Client: A tryptophan in a loop of my target, a DNA-directed DNA polymerase, lies against several hydrophobic residues of a 94-residue minibinder. What surrounds it?

The target: MLHVDLDQFIAAVEILRRPELAGRPVIVGGRGDPTERAVVSTASYEARAFGVGSGMPLRVAARKVPDAVFLPVDAEAYLAASDTVMGTLKARPGAVVQVLGWDEAFVGVETEDPEAYAKDLQAAVLEAARLHCSVGIGDTLIRAKNATDFGKPAGIFRLTARNWLDVMGARPTKELWGVGNRISARLAKLGISTVAELAAADPQALVPEFGPKMGPWYAQLGRGDGTAEVDDTPWVARGHSRETTFQQNLTEPEQVLDAVRQLTADVLKDVAAEGRPVIGLTLKVRYAPFTTKTHARKIPETADGGEVLARALDLAAAIEPGRPIRLLGLRAEMTMPDDARKGHTPTRGGW

The starting binder: MDDFFDFDDDLDDDDDFDDSFRDLREDFKWLLDSLGDSSGFRRFLRNLFREFLENFKKFFKEDDDEEFKEDFEEYKEDLLDFFEELFEIFERRR

The predicted pose of the binder on its target:
């Protein structure tokens, strides 16, 4: 199987539109003005080399990389480029494609020459979208996903049972896809700091810390073993939500009820466009200065907006009287189609 | 899905002095709870949020950006607005 990752996706799309940016530090965020309050959405590899990352204030990024080019977020352009890439992947011979986001996917395929398939795939993406991608090859999802990092940029790298420990073995466990800082810290308390140590661990020795399902599963990750199937089930929205942050906190009960009515009307527009009945509501309340509470209720299945509104107003009774309100939010949960539920079966590994 | 282990990774934060990181995590969970059971898109948003949160925590601790610390709540709102925009984009694709 293959893992496909677009190299510097957002920056690469911007460079297609402005080729003079190639090789320069490019930072995308907000309106592209580092004097305004906003955060970095993404950065080119050249900017990342200076420690710029997603979530960094644009002003901090400008101090770290004074010669960076700052660009506004253009989500429509990025979506269009992503659609072209994902359509190209789905058109590849024998491909089963699991889209992981706008810039990466798994491609399941049966081939005797996966490196040749990966080269043809890269060429097809470059032809259709003018974008470079890196490809990880593996016989499991973890091997394919982790292999991609070693081929960047624009390269191909393969992980197998034979070379897994040679490549990954000395690395910290947090470099495994599915193992972050917290799980890595918990493994370290058991004397397991490297991928090789995790691969050699007795799966039963992990059970007291992680339980009978996850303990053996982490040991399996350490060996690079696991799921070898790509799940191409389309995602379906479970619900729709709207929220409002008030410039002046709400203090009057009628202001609160009017805000709930407006939120409900906005959510119902989204629900109507989706076309599925409502089965639950959740009200989010943020009291000043910063205390958030949620109140949820299952409701009988309904397509009647008046019934939804009545149930939303019922939930508003849970709001504490006399406390100033900074934010209100409403979510409507809808029925799920049967094929979306059937095609998405949780497995060990939870992905 | 009570056994989503990567939320444990994303949200394991010592914030004894700032409950705002807990609320940021809960606001992101609010967004995720609107998603269906598609593991691909849900996993993408969780991984991206983890990257943002880790960087955001580092930048909060830096001493050389007084404006970031003064505008902390507003920066958290901007981060969540970005994720809401991503969610809307992916809704339009399906």
């Amino acid at each position: 199987m293959l893992h496909v990752d677009l190299d510097q996706f957002i920056a690469a799309v911007e460079i297609l539109r402005r080729p003079e940016l190639a090789g320069r530090p490019v930072i995308v965020g907000g309106r592209g003005d580092p004097t305004e309050r906003a955060v970095v959405s993404t950065a080119s590899y050249e900017a990342r080399a200076f420690g710029v990352g997603s979530g960094m204030p644009l002003r901090v990024a400008a101090r770290k990389v004074p010669d960076a080019v700052f660009l506004p977020v253009d989500a429509e352009a990025y979506l269009a480029a992503s659609d072209t890439v994902m359509g190209t992947l789905k058109a590849r011979p024998g491909a089963v494609v699991q889209v992981l986001g706008w810039d990466e996917a798994f491609v399941g395929v049966e081939t005797e020459d996966p490196e040749a398939y990966a080269k043809d795939l890269q060429a097809a993406v470059l032809e259709a979208a003018r974008l470079h991608c890196s490809v990880g090859i593996g016989d499991t999802l973890i091997r394919a996903k982790n292999a991609t990092d070693f081929g960047k940029p624009a390269g191909i790298f393969r992980l197998t049972a034979r070379n897994w420990l040679d490549v990954m073995g000395a690395r910290p466990t947090k470099e495994l896809w599915g193992v972050g800082n917290r799980i890595s810290a918990r493994l370290a308390k058991l004397g397991i700091s490297t991928v090789a140590e995790l691969a050699a661990a007795d799966p039963q020795a992990l059970v007291p810390e992680f339980g009978p399902k996850m303990g053996p599963w982490y040991a399996q990750l350490g060996r690079g073993d696991g799921t070898a199937e790509v799940d191409d089930t389309p995602w379906v929205a479970r619900g729709h939500s709207r929220e409002t942050t008030f410039q002046q906190n709400l203090t009057e009960p009628e202001q609160v009820l009017d805000a709930v009515r407006q939120l409900t009307a906005d959510v119902l527009k989204d629900v109507a466009a989706e076309g599925r009945p409502v089965i639950g509501l959740t009200l989010k309340v943020r009291y000043a200065p910063f205390t958030t509470k949620t109140h949820a209720r299952k409701i009988p299945e309904t397509a009647d907006g008046g019934e939804v509104l009545a149930r939303a107003l019922d939930l508003a009774a849970a709001i504490e009287p006399g406390r100033p309100i900074r934010l209100l939010g409403l979510r409507a949960e809808m029925t799920m189609p049967d094929d979306a539920r059937k095609g998405h079966t949780p497995t060990r590994g939870g992905w | 899905m009570d056994d989503f282990f990567d939320f444990d990774d994303d949200l394991d934060d010592d914030d004894d002095f700032d409950d705002s990181f807990r609320d940021l995590r809960e606001d992101f969970k609010w967004l995720l709870d609107s998603l269906g059971d598609s593991s691909g898109f849900r996993r993408f948003l969780r991984n991206l949020f983890r990257e943002f949160l880790e960087n955001f925590k580092k930048f909060f601790k830096e001493d050389d950006d007084e404006e970031f610390k003064e505008d902390f709540e507003e920066y958290k709102e901007d981060l969540l607005d970005f994720f809401e925009e991503l969610f809307e984009i992916f809704e339009r694709r399906r």

Consultant: That is target W102, which meets L86, I89 and F90 of binder helix 4. Binder loops touch target W235, binder W30 lies across target strands, and acidic binder residues pair with target arginines. All structures and changes in binding here are computed, not measured.

Client: The first variant combines D33T, F52L and E73M. Binder D33 forms a salt bridge with target R331, F52 rests on target S41, S54 and G55, and E73 touches target F290. What happens?

Consultant: The combination is predicted to be harmful, so the starting design remains the reference, our best so far. The binder cannot be placed reliably, and no single substitution can be blamed.

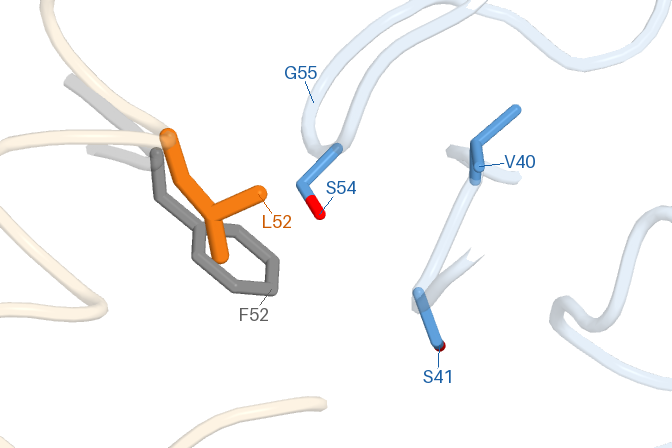
F52L near target S41, S54 and G55, with the old side chain gray, the new one orange and target residues blue. Each close-up shows one of several predicted models, with close polar atoms joined by dashes; the text counts only contacts that most of the models share.

Client: What about D8E, in helix 1, where D8 has no lasting contact?

Consultant: It is predicted to be harmless, with no gain, and the reference stays. The longer glutamate reaches target I183, apparently too small an addition to matter.

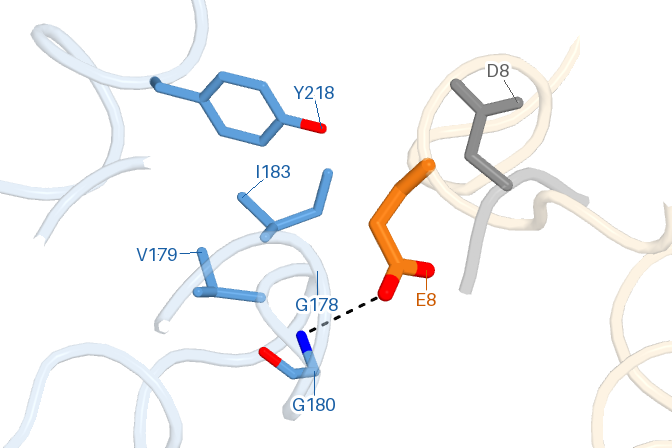
D8E near target G178, I183 and Y218, with the old binder laid onto the new pose.

Client: In helix 4, R93 touches target L79 and pairs with target D83. How does R93M fare?

Consultant: This substitution is predicted to be helpful and enters the reference. M93 gives up the salt bridge, keeps L79 and adds target W102. A flexible nonpolar side chain probably suits this hydrophobic patch better than a charged one.

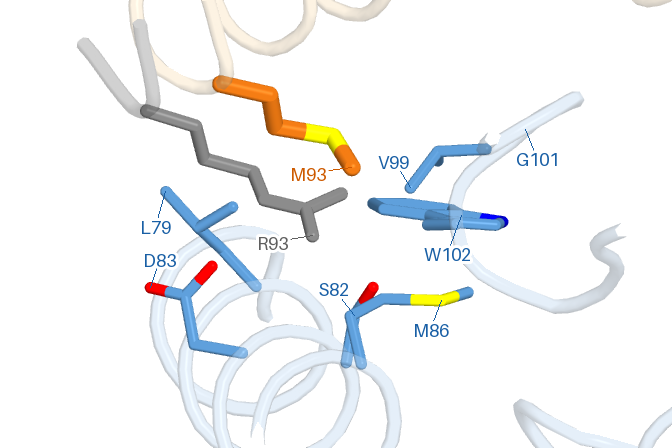
R93M near target L79, D83 and W102.

Client: R43D reverses a charge in helix 3, where R43 lies against target W177. Does that matter?

Consultant: The prediction is neutral, so R43 stays. Aspartate only grazes W177, suggesting that the arginine's packing contributes little.

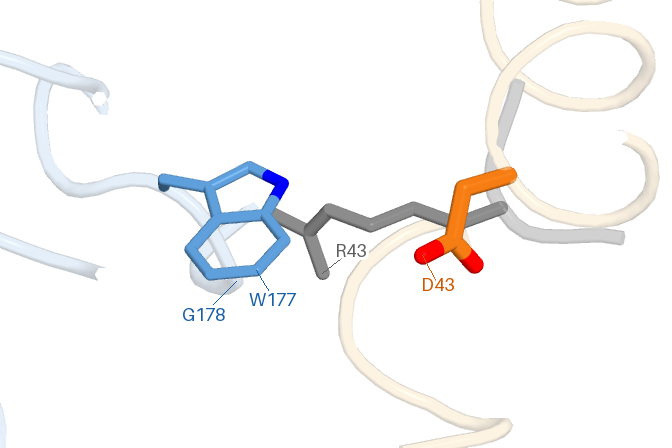
R43D near target W177 and G178.

Client: And R92L, replacing the helix 4 arginine that pairs with target E76?

Consultant: Harmless in the prediction, though not carried forward. Leucine rests on target L79 instead, and that packing may roughly repay the lost salt bridge.

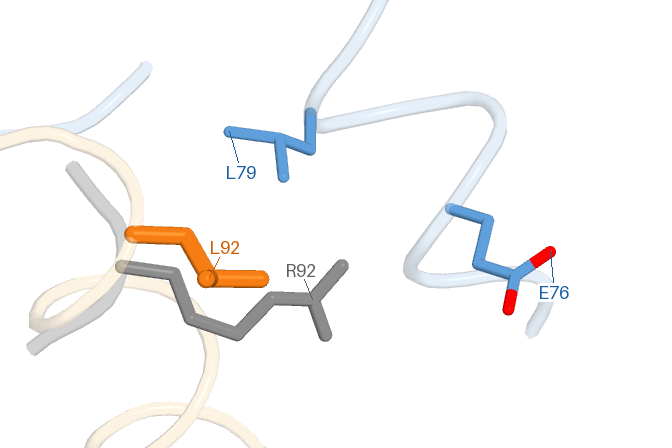
R92L near target E76 and L79.

Client: E54, in helix 3, hydrogen-bonds to target N181. What does E54T do?

Consultant: Predicted binding is about level, and the reference stands. The shorter threonine has no regular target partner, so the bond seems dispensable.

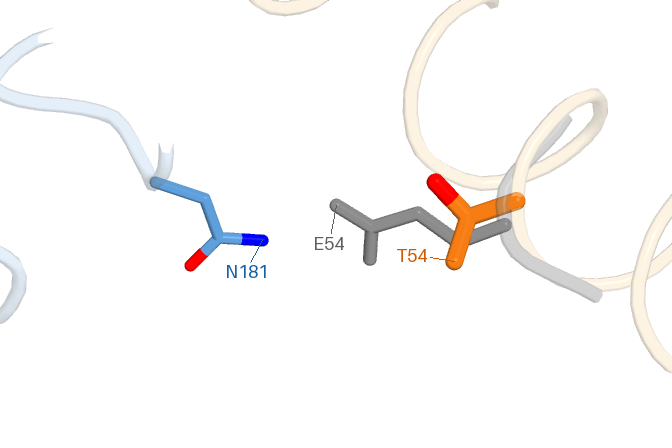
E54T beside target N181.

Client: Its neighbour N55 hydrogen-bonds to the backbone of target S54. What about N55Y?

Consultant: That is predicted to be harmful and is dropped. Tyrosine spreads over target G53 through M56, but the backbone bond disappears, as does a bond from binder E51 to S54. Exposed loop backbone may be better served by a small polar partner than by a bulky ring.

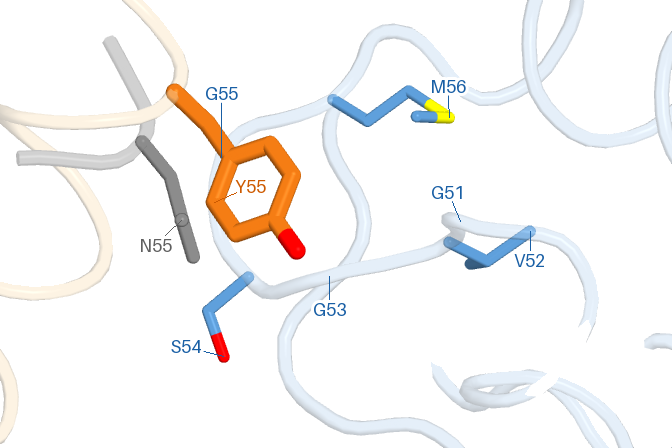
N55Y along target G53, S54, G55 and M56.

Client: S38P alters a binder loop residue with no persistent contact in the current reference. What follows?

Consultant: A harmful effect is predicted, so serine stays. Proline finds no partner either, while binder M93 loses target W102 and binder D23 loses target F290. Local contacts don't explain this, though proline's restricted backbone might disturb how the helices sit.

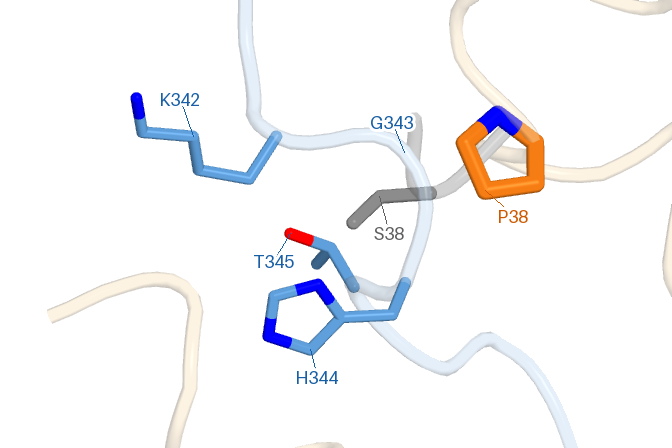
S38P near target G343 and H344, with the old binder laid onto the new pose.

Client: Back at binder E54, the partner of target N181, how does E54H compare?

Consultant: It is predicted to be harmless and is not adopted. Like threonine, histidine holds no stable contact, which again suggests that the bond matters little.

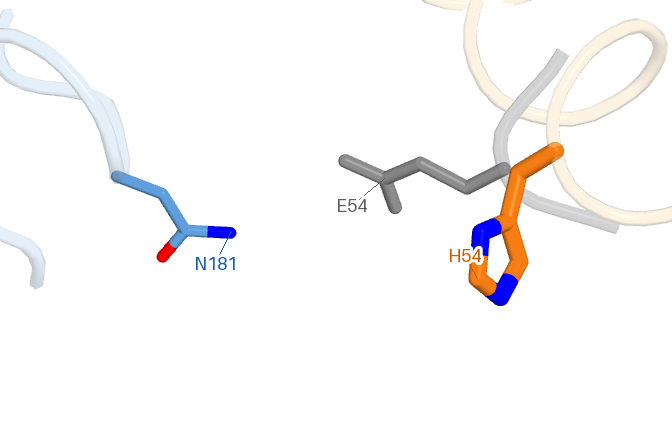
E54H beside target N181.

Client: Consider L35Q, E91T and R92Y together. L35 in a loop and E91 in helix 4 both lean on target W235, while R92 pairs with target E76.

Consultant: This variant is predicted to be very harmful and is set aside. Q35 and T91 only brush W235, binder S39 loses it, and Y92 scarcely reaches target L79. Uncovering the tryptophan is a plausible cause, especially as R92L loses the E76 bridge without penalty, but the substitutions are not separated.

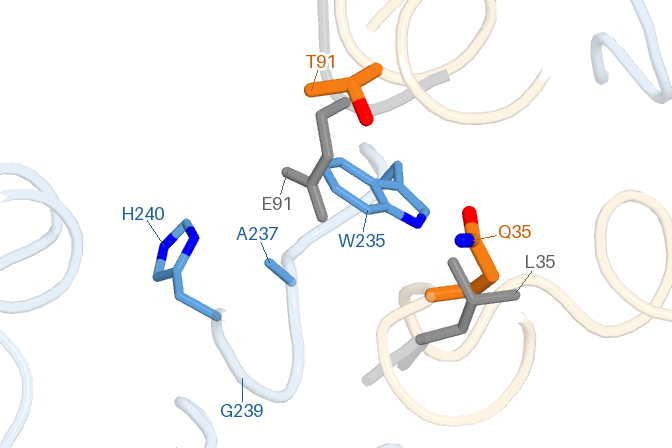
L35Q and E91T near target W235 and H240.

Client: How about G36D, N47E and D78A? Loop residue G36 skims target W235, V236 and R238, N47 in helix 3 has no regular partner, and D78 in helix 4 pairs with target R37.

Consultant: Together they are predicted to be helpful, and all three join the reference. D36 lies against W235, E47 hydrogen-bonds to target W177, and A78 trades the salt bridge for packing with target A38. Closer contact with both tryptophans may contribute, as may the small alanine's fit, but none earns individual credit.

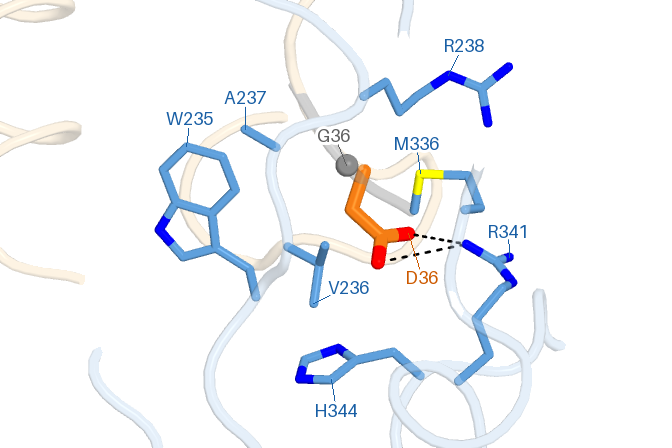
G36D near target W235, V236 and R238.

Client: D10N removes a charge in helix 1, where D10 lightly touches target G180, R182 and I183. Any effect?

Consultant: Essentially none is predicted, and D10 stays. Asparagine still just skims R182 and I183, so the contact is probably too loose for charge to count.

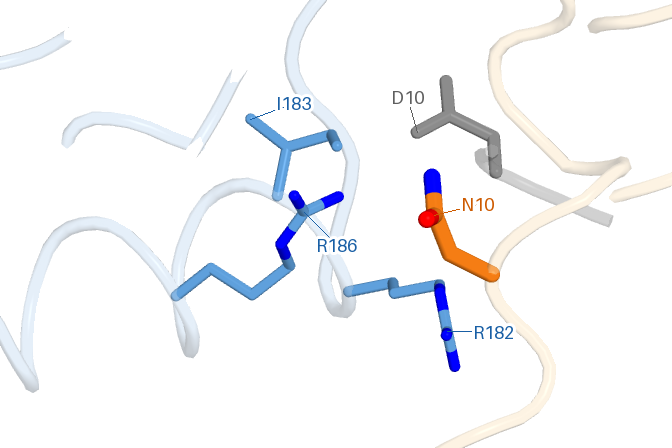
D10N near target R182, I183 and R186, with the old binder laid onto the new pose.

Client: Binder loop residue D65 now pairs with target R59. What comes of D65L?

Consultant: The swap is predicted to be harmless, leaving the reference as it is. Leucine finds no lasting partner, but binder F59 and F68 gain packing on target P57 and V60, which may offset the lost charge pairing.

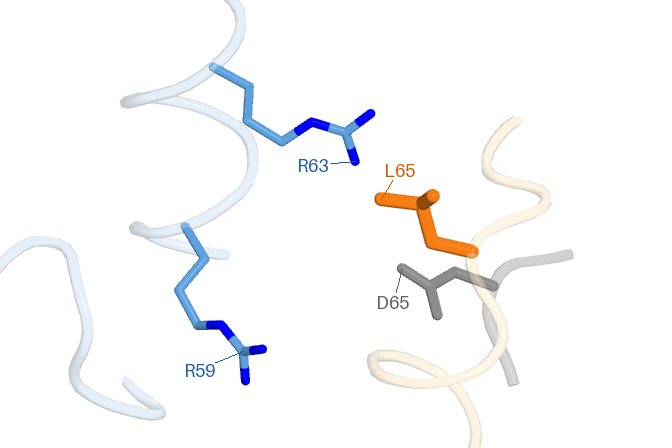
D65L near target R59 and R63.

Client: And E85M, in helix 4, where E85 touches target A75?

Consultant: Helpful, the prediction says, and this variant becomes the reference. M85 keeps A75 and adds target W102. As with R93M, the likely benefit is nonpolar coverage of the tryptophan, although salt bridges also form elsewhere.

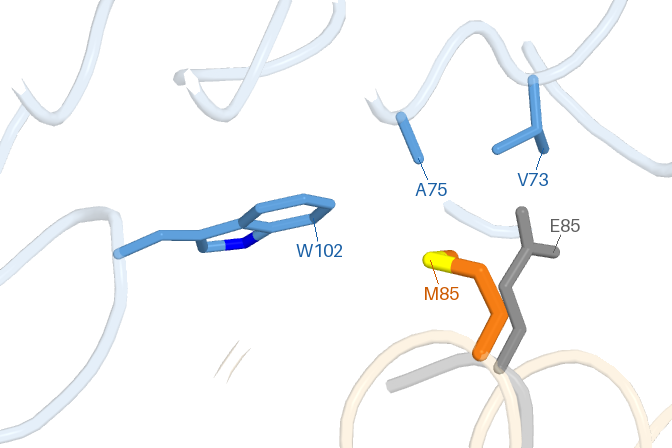
E85M near target V73, A75 and W102.

Client: What of L35A, Y75H and R94F? Loop residues L35 and R94 touch target W235, R94 also pairs with target E274, and Y75 in helix 4 rests on target R37, A38 and P57.

Consultant: The set is predicted to be harmful and is not kept. A35 loses W235, H75 loses A38, and F94 touches W235 and target V99 without the salt bridge. The binder also shifts, breaking the pair between its D33 and target R331. Smaller side chains at 35 and 75 may loosen the fit, though the blame cannot be divided.

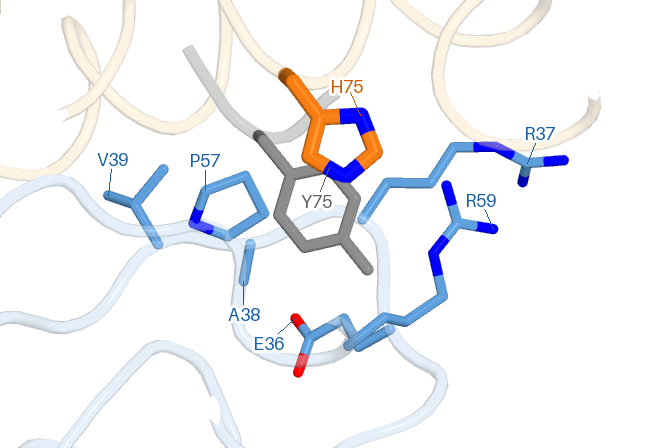
Y75H near target R37, A38 and P57.

Client: Which design comes out best overall?

Consultant: The one carrying G36D, N47E, D78A, E85M and R93M, whose predicted binding is far better than the start's, with a confidently modelled interface.

Its sequence: MDDFFDFDDDLDDDDDFDDSFRDLREDFKWLLDSLDDSSGFRRFLRELFREFLENFKKFFKEDDDEEFKEDFEEYKEALLDFFEMLFEIFERMR

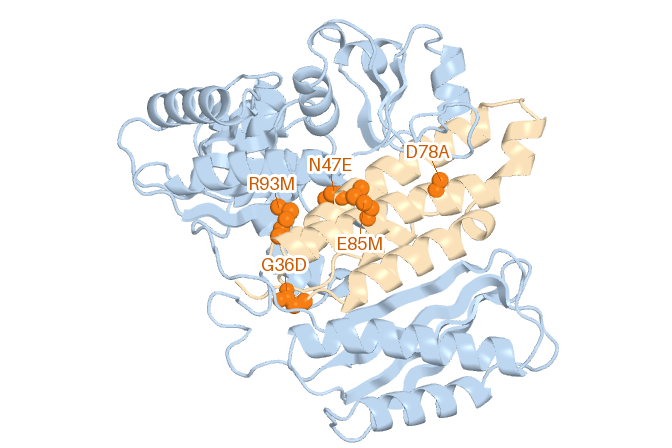
The final complex, with the target pale blue, the binder pale orange and side chains that differ from the start as orange spheres.

Client: So what does this target want from a binder?

Consultant: The predictions most clearly favor nonpolar side chains around target W102, A75 and L79: methionines at binder 85 and 93, alongside L86, I89 and F90. They also appear to favor keeping target W235 covered by binder L35, E91 and R94, although that evidence comes from combined substitutions, as does the support for D36, E47 and A78.

The modelled interface also rests on the binder's aromatic W30, F52 and Y75, and on its acidic D27, D33 and E74 facing basic target residues, none of them varied alone. Binder positions 8, 10, 43, 54, 65 and 92 tolerate the single substitutions tried, without gain. The predictions argue against a bulky ring in place of the hydrogen-bonding N55, proline at 38, and combinations that strip packing from target W235.